# Fitting a minibinder to a Bacillaceae GCN5-related N-acetyltransferase

The site on this GCN5-related N-acetyltransferase from Bacillaceae poses a problem of mixed chemistry. Leucines and tryptophans lie among acidic side chains and exposed backbone, so a binder must cover nonpolar surface without stranding the polar groups beside it. Every structure here, and every gain, loss or draw, is a computational estimate rather than a measurement.

Target sequence: MIREMKEEDLERVVEIVAANNPTLADLARCDISEGHRKETARFFVAEENRHVVGVMGYEKDRWGVQDIYWAIWLFVDPIWQRRGIATKLYGHIEEELRRLGCRKVYLDVGNESEHEAAIAFHKANGFVLEGYLRDYWSDGEDFLIFAKRLS

Starting binder: MSAKEQIIFLLERLIDYFPEDDQKKLRGIVKRLKKNKETSEDFTTLFRILKEIYEEYPDDPDLQQLWELFTRYLRRYRTGF

Predicted structure:
């Protein structure tokens, strides 16, 4: 059900992202293909009946802290949402990060009022709000950083 | 200056770098951005235009700044589910 993303999955992964937020489609293609090709990130997909229905990845800390990772690009096909797929994707990612010696995993979320479901999901998986940068993007557009300690 | 306002400022300052056909599209998009009436299609158009010019002028610090700010602004939603 959960497996590492292959190059041939890229366009289907982009379709899943676009179905959730069409604004992100082109960025997702660029970031995911580059991260995969350069091995700066690892991506995993969820399959149901041989169809890819979800994606999640992680990347090493941008500022080079060896035991810090960032979770990135979590999306589930809207038709398949609320069936535990995101939880399974994160569970797989967390196991990988523990094997890698990850001390803490971070993720960022946009404005709380616009992303309540994503925030609730991350809190349910043990993430804690550690950064709340009010009006970071513009007035009323906050930058939220969540973290989960793994060791 | 907010991230959106800085994107607008850089687009207007750098408009002459872009092909004339793109300049017309960009002016329309900037007008909508200023009024908070931009669409997801506007961001798709911006991404294509900015990626092309960024790749054409890889050493231009202003175009690099515009590209990095725009893509960082978009990335704020990449952990949506």
């Amino acid at each position: 059900m959960i497996r590492e993303m292959k190059e041939e999955d890229l366009e289907r992964v982009v379709e899943i992202v676009a179905a959730n937020n069409p604004t992100l489609a082109d960025l997702a293609r660029c970031d995911i293909s580059e991260g995969h090709r350069k091995e700066t990130a690892r991506f995993f997909v969820a399959e149901e009946n041989r169809h890819v229905v979800g994606v999640m990845g992680y990347e090493k800390d941008r500022w080079g802290v060896q035991d810090i990772y960032w979770a990135i690009w979590l999306f589930v096909d809207p038709i398949w949402q609320r069936r535990g797929i995101a939880t399974k994707l994160y569970g797989h990612i967390e196991e990988e990060l523990r094997r890698l010696g990850c001390r803490k995993v971070y993720l960022d979320v946009g404005n709380e009022s616009e992303h309540e479901a994503a925030i609730a999901f991350h809190k349910a998986n043990g993430f804690v709000l550690e950064g709340y940068l009010r009006d970071y993007w513009s007035d009323g557009e906050d930058f939220l950083i969540f973290a989960k300690r793994l060791s | 200056m907010s991230a959106k306002e800085q994107i607008i400022f850089l687009l207007e300052r750098l408009i002459d770098y872009f092909p004339e056909d793109d300049q017309k599209k960009l002016r329309g998009i900037v007008k909508r951005l200023k009024k908070n009436k931009e669409t997801s299609e506007d961001f798709t158009t911006l991404f294509r235009i900015l990626k092309e010019i960024y790749e054409e002028y890889p050493d231009d610090p202003d175009l690099q700044q515009l590209w990095e700010l725009f893509t960082r602004y978009l990335r704020r939603y990449r952990t949506g589910f």

The 81-residue binder meets the target with its third and fourth helices and both ends of its chain. Each trial makes substitutions in the binder and is compared with the parent sequence, the best design up to that point.

## Trial 1: Y77→L

Y77, in the binder's fourth helix, rests against target G110 and H115 and hydrogen-bonds to E114. With leucine here, the model predicts improved binding, and the variant becomes the parent sequence.

L77 lies against target T23 and L24 instead, while binder S40 gains hydrogen bonds to T23. An aliphatic side chain probably suits this patch well enough to repay the lost bond to E114.

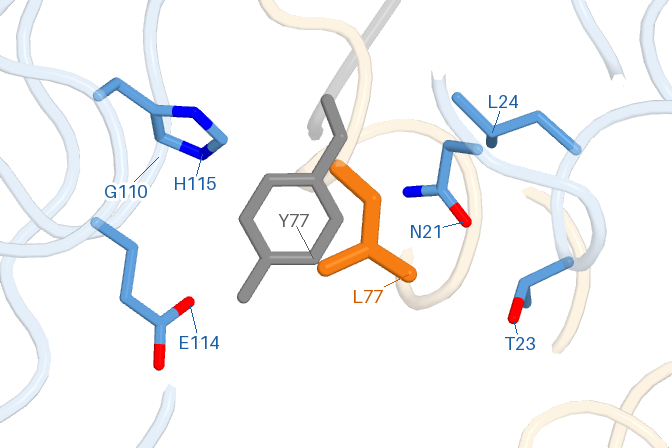
Y77→L, with the old side chain in gray, the new one in orange and target residues, including T23, L24, E114 and H115, in blue. Only one of the repeated predictions is pictured each time, with dashes for its possible hydrogen bonds; the discussion ignores those that don't recur across predictions.

## Trial 2: F43→W + L77→F

F43, in the binder's third helix, touches target T23, and L77 touches T23 and L24. The computed verdict on the pair is an impaired binder.

W43 keeps its contact, but F77 retains only L24. Larger rings may fit this patch poorly, though neither substitution can be blamed separately.

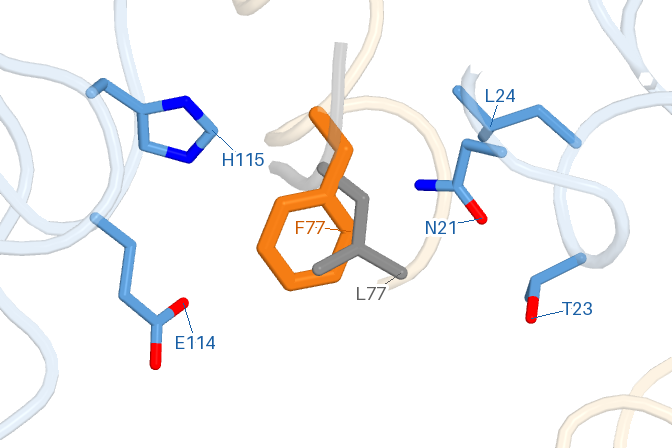
L77→F near target N21, T23 and L24.

## Trial 3: F81→M

The binder's last residue, F81, lies against target A117 and A118 and makes a backbone hydrogen bond with target L74. The methionine variant is predicted to perform like the parent sequence.

M81 only grazes the target, around L74, A86 and F121. Losing the phenylalanine's contacts at no evident cost suggests that they contribute little.

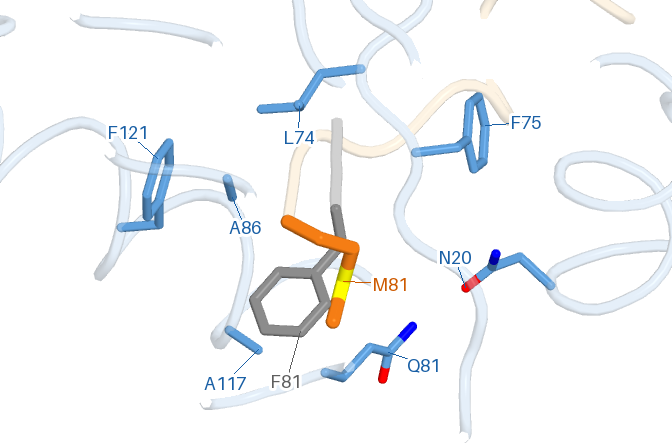
F81→M among target L74, A86, A117 and F121.

## Trial 4: F81→H

Histidine now replaces the same phenylalanine beside target A117 and A118. This yields a binder of equivalent predicted strength.

H81 just brushes target L74 and H122. A polar ring serves about as well as a nonpolar one, as one might expect of a mobile chain end.

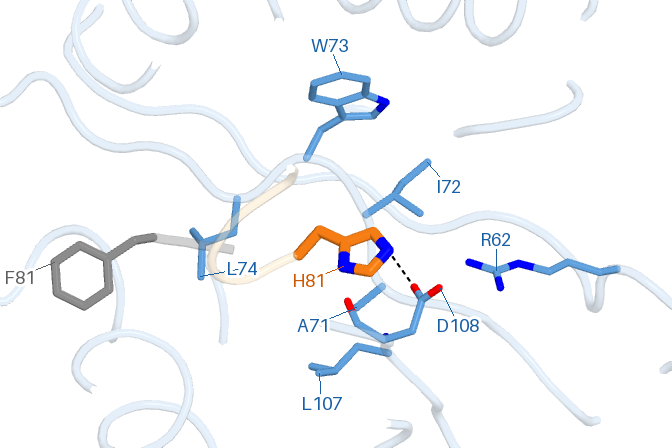
F81→H, with the old binder laid onto the new pose, near target I72, W73 and L74.

## Trial 5: K4→V + R75→H

K4, in the binder's first helix, skims target W137. R75, in the fourth, leans on target L27 and forms a salt bridge with D31. Should both substitutions be adopted, the target is expected to be held far more weakly.

V4 makes a backbone hydrogen bond with W137, and H75 keeps L27 but offers D31 only a hydrogen bond. Losing the charge pair is a plausible cause, although the valine may share responsibility.

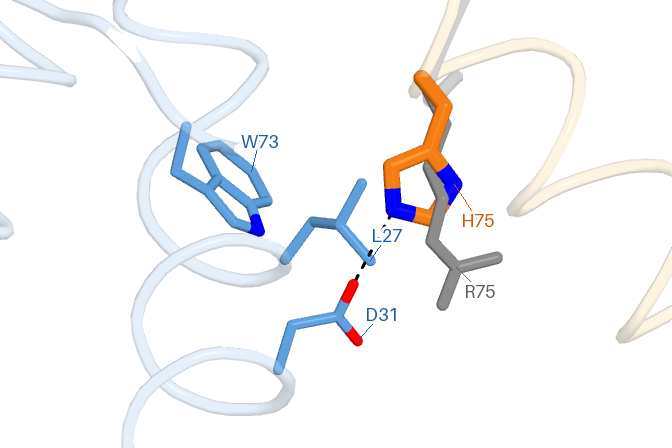
R75→H beside target L27 and D31.

## Trial 6: F47→R

F47, in the binder's third helix, sits against target D26 and L27. For arginine, the model predicts severely impaired binding.

The variant cannot be placed reliably on the target, so there are no new contacts to read. Despite the acid nearby, this position probably needs a nonpolar face to cover L27.

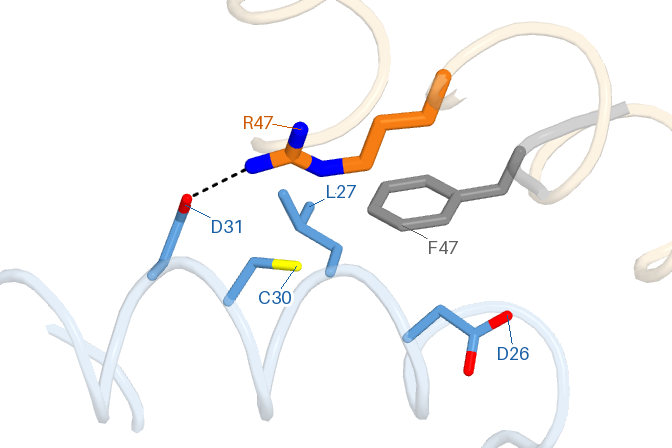
F47→R at target D26, L27, C30 and D31.

## Trial 7: R76→E

R76, in the binder's fourth helix, lies against target W137, and in the starting design it also pairs with E141. The predicted verdict on glutamate is a much poorer binder.

Again the model finds no trustworthy arrangement of the complex. Reversing the charge likely brings repulsion from target E141 and D142, and removes a cation that suits the tryptophan ring.

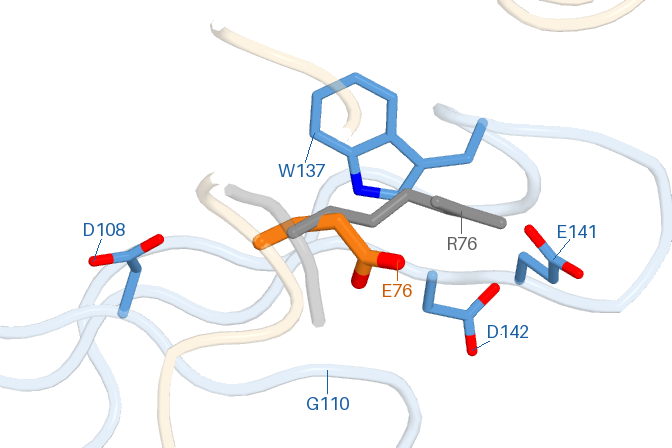
R76→E near target W137, E141 and D142.

## Trial 8: K51→V

K51, in the binder's third helix, makes only glancing contact with target C30. The valine variant is computed to fall far short of the parent sequence.

V51 has no consistent partner, and binder S40 and L77 each give up an interaction with target T23. So faint an original contact does not explain so large a loss. Valine's low helix propensity or the missing charge could matter.

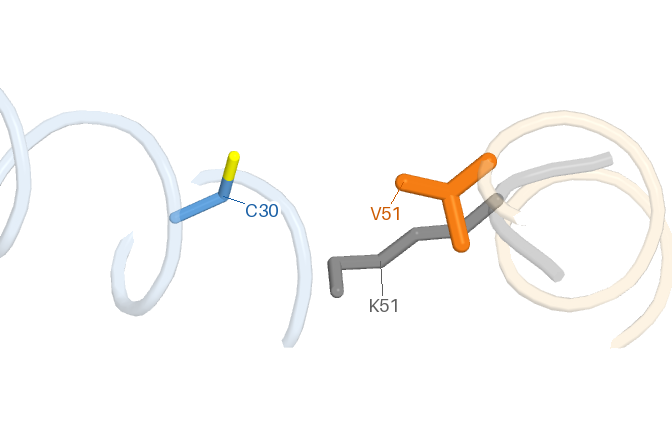
K51→V opposite target C30.

## Trial 9: F81→W

Tryptophan enlarges the binder's terminal ring, which lies on target A117 and A118. The substitution yields a predicted affinity about equal to that of the parent sequence.

W81 keeps both alanines and adds target Q81. As with methionine and histidine, different contacts make little difference, so this position seems permissive.

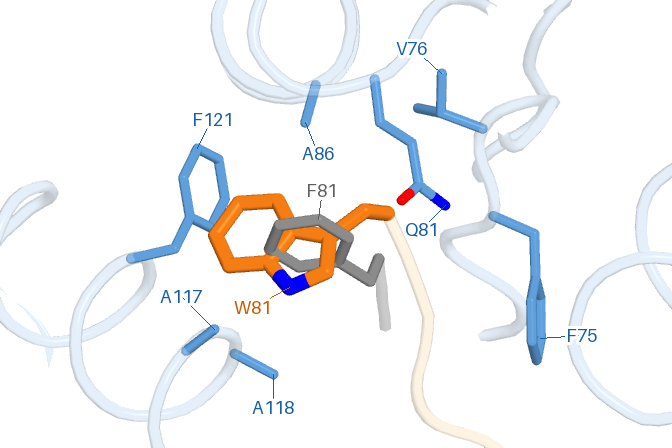
F81→W beside target Q81, A117 and A118.

## Trial 10: R76→H + G80→S

Binder R76 rests on target W137, while G80, in the binder's tail, lightly touches target L74, A118 and H122. With both substitutions, the model expects the target to be held much more weakly.

H76 still meets W137, and S80 remains loosely engaged, but binder S40 loses its hydrogen bonds to target T23. Histidine's shorter reach and largely neutral ring may be responsible, though this pair cannot establish that.

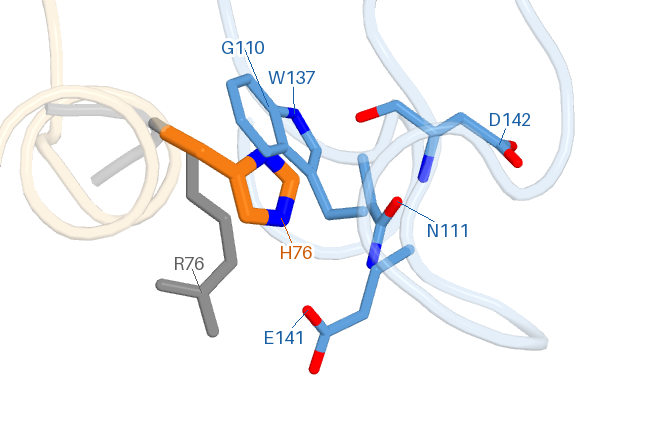
R76→H near target G110, W137 and E141.

## Trial 11: S2→M

S2, in the binder's N-terminal loop, touches target S138. The model predicts essentially unaltered binding with methionine.

M2 reaches target D139 as well. That polar loop edge probably offers a nonpolar side chain little to bury itself against.

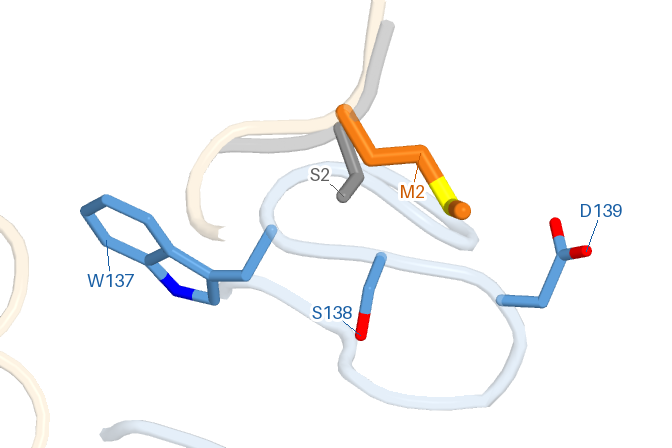
S2→M beside target W137, S138 and D139.

## Trial 12: R76→H

Here histidine replaces the arginine on target W137 with no accompanying substitution. The computed verdict is a greatly impaired binder.

H76 both touches W137 and hydrogen-bonds to it, yet this substitution alone suffices for a large loss. Taken with the glutamate result, it suggests that the position needs a long, positive side chain beside the target's acidic loop.

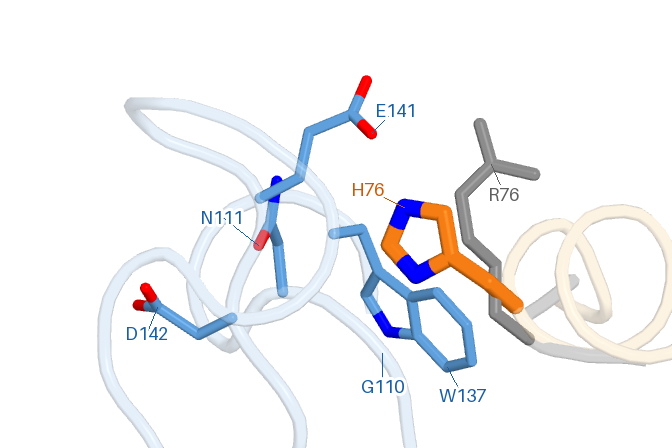
R76→H on its own, with target W137, E141 and D142.

## Trial 13: F43→E + L77→E

Binder F43 and L77 both cover target T23, and L77 also meets L24. The double glutamate variant is predicted to underperform the parent sequence.

E43 stays against T23 and hydrogen-bonds to it, while E77 keeps L24 and bonds to target N21. These bonds probably fail to repay the cost of stripping water from the carboxylates, though the individual effects are unresolved.

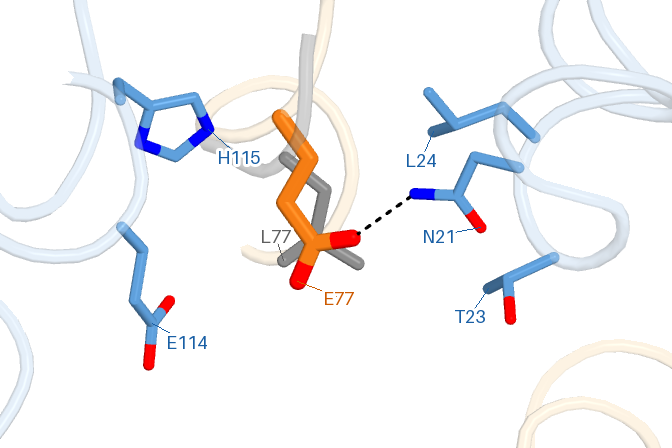
L77→E among target N21, T23 and L24.

## Trial 14: Y73→W + R78→K

Y73, in the binder's fourth helix, lies against target W137. R78, in the tail, touches target W73 and pairs with D108, although it is also near the like charge of R62. Together the substitutions yield a looser predicted binder.

The new tryptophan hardly reaches W137. K78 lies along target L24, W73 and F75 without the salt bridge. Either loss could account for the result.

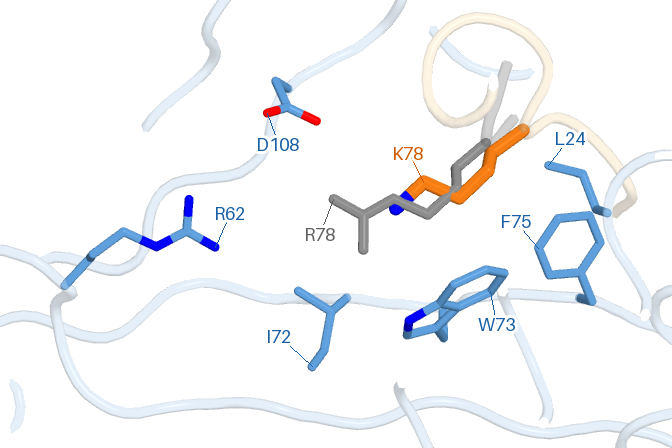
R78→K among target L24, R62, W73, F75 and D108.

## Trial 15: A3→N

A3, in the binder's first helix, nestles against target W137 and shares a backbone hydrogen bond with it. Should asparagine be adopted, the predicted hold on the target weakens.

N3 preserves both interactions, so its contacts do not explain the decline. Alanine may simply suit the helix and the neighboring ring better than a polar amide does.

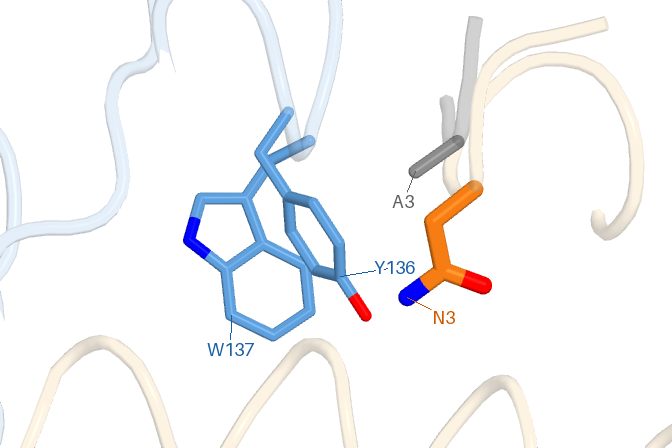
A3→N beside target Y136 and W137.

## Trial 16: R72→F

R72, in the binder's fourth helix, hydrogen-bonds to target Y136. The model predicts about the same binding with phenylalanine.

F72 settles against target Y136, W137 and F143, while binder S40 loses its hydrogen bonds to T23. The new aromatic contacts may just offset the polar ones given up.

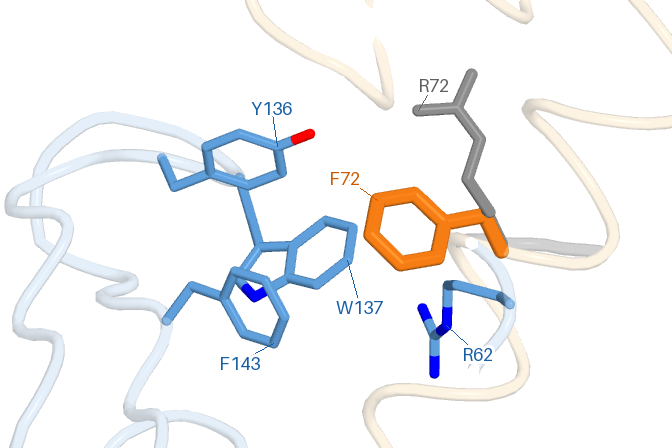
R72→F against target Y136, W137 and F143.

## Trial 17: F43→L

This time the binder's F43, which sits on target T23, changes alone. The computed verdict on leucine is an improved binder, and it becomes the parent sequence.

L43 has the same partner, and elsewhere binder R72 gains contact with W137 while L77 slips off T23. The contacts give no clear explanation. Perhaps a compact nonpolar side chain fits the small threonine more comfortably than a ring.

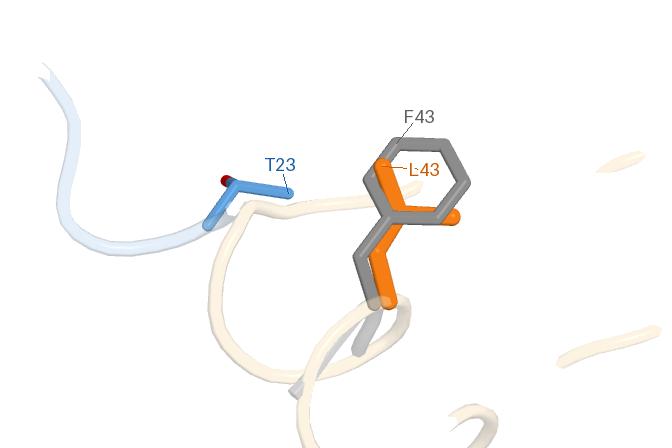
F43→L at target T23.

## Trial 18: T44→I + F81→S

T44, in the binder's third helix, skims target P22, T23 and D26. F81 now lies against target L74, A118 and F121. The double variant is predicted to outperform the parent sequence and replaces it.

I44 makes firm contact with P22 and T23, while S81 only brushes the target's strands around I72 and D108. Binder T79 gains a backbone hydrogen bond to target H122, and R78 loses its salt bridge to D108. Isoleucine's added nonpolar contact is an attractive explanation, given how tolerant position 81 has been, but serine may also help the tail settle. Neither is tested alone.

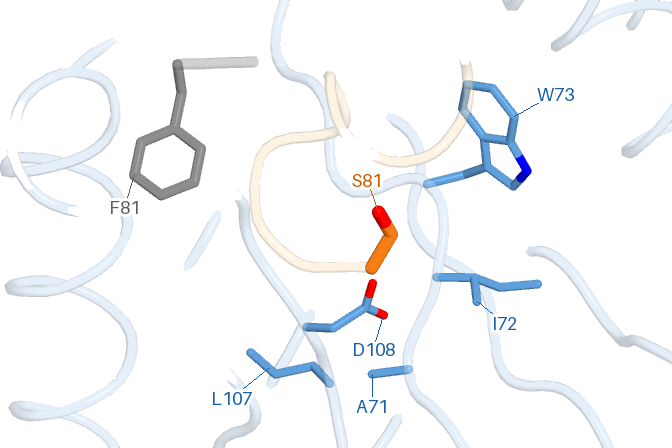
F81→S, with the old binder laid onto the new pose, near target A71, I72, W73 and D108.

## Trial 19: S2→N + T71→M

Binder S2 touches target S138, and T71, in the binder's fourth helix, touches target L27. These substitutions yield a looser predicted binder, so the parent sequence stands.

N2 adds contact with W137 and M71 stays on L27, but binder Y73 loses a hydrogen bond to target E141. That loss may contribute, though it cannot be assigned to either substitution.

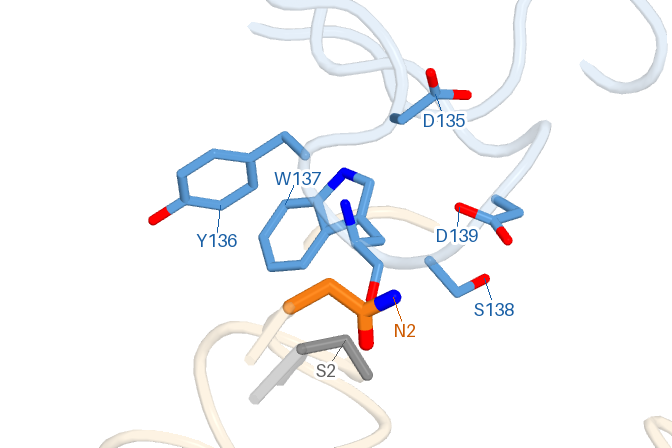
S2→N beside target W137, S138 and D139.

## The resulting design

The best design comes from trial 18 and carries F43→L + T44→I + Y77→L + F81→S. Its predicted binding is far better than that of the starting binder, and its interface is modelled with confidence.

Final binder: MSAKEQIIFLLERLIDYFPEDDQKKLRGIVKRLKKNKETSEDLITLFRILKEIYEEYPDDPDLQQLWELFTRYLRRLRTGS

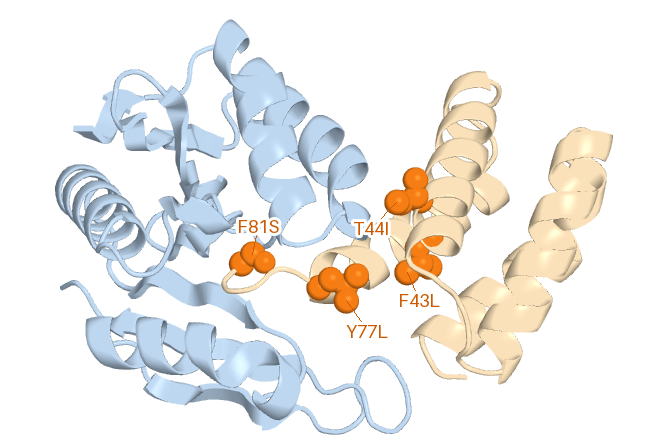
The whole final complex, with the target in pale blue, the binder in pale orange and the side chains that differ from the start as orange spheres.

## What this target wants from a binder

The predictions favor nonpolar cover for the target's helical stretch from P22 to L27: leucine at binder positions 43 and 77, phenylalanine at 47, and probably isoleucine at 44. Variants with larger rings or acids at both 43 and 77 fare worse, and arginine at 47 fares far worse.

Around that patch, the predictions favor positive side chains. Binder R76 has the strongest case, lying on target W137 and pairing with E141, and both histidine and glutamate are costly replacements. In the final model, binder R75 pairs with target D31 and R48 with D26, although R75 is changed only in combination and R48 never. Binder K51, beside target C30, is worth keeping even though its role is unclear.

Target W137 is also met by binder A3, where alanine is preferred to asparagine, and by Y73, which bonds to E141. The binder's tail adds hydrogen bonds from T79 to target L74 and H122. Binder positions 2, 72 and 81 offer more freedom, since extra nonpolar contact there brings no predicted gain.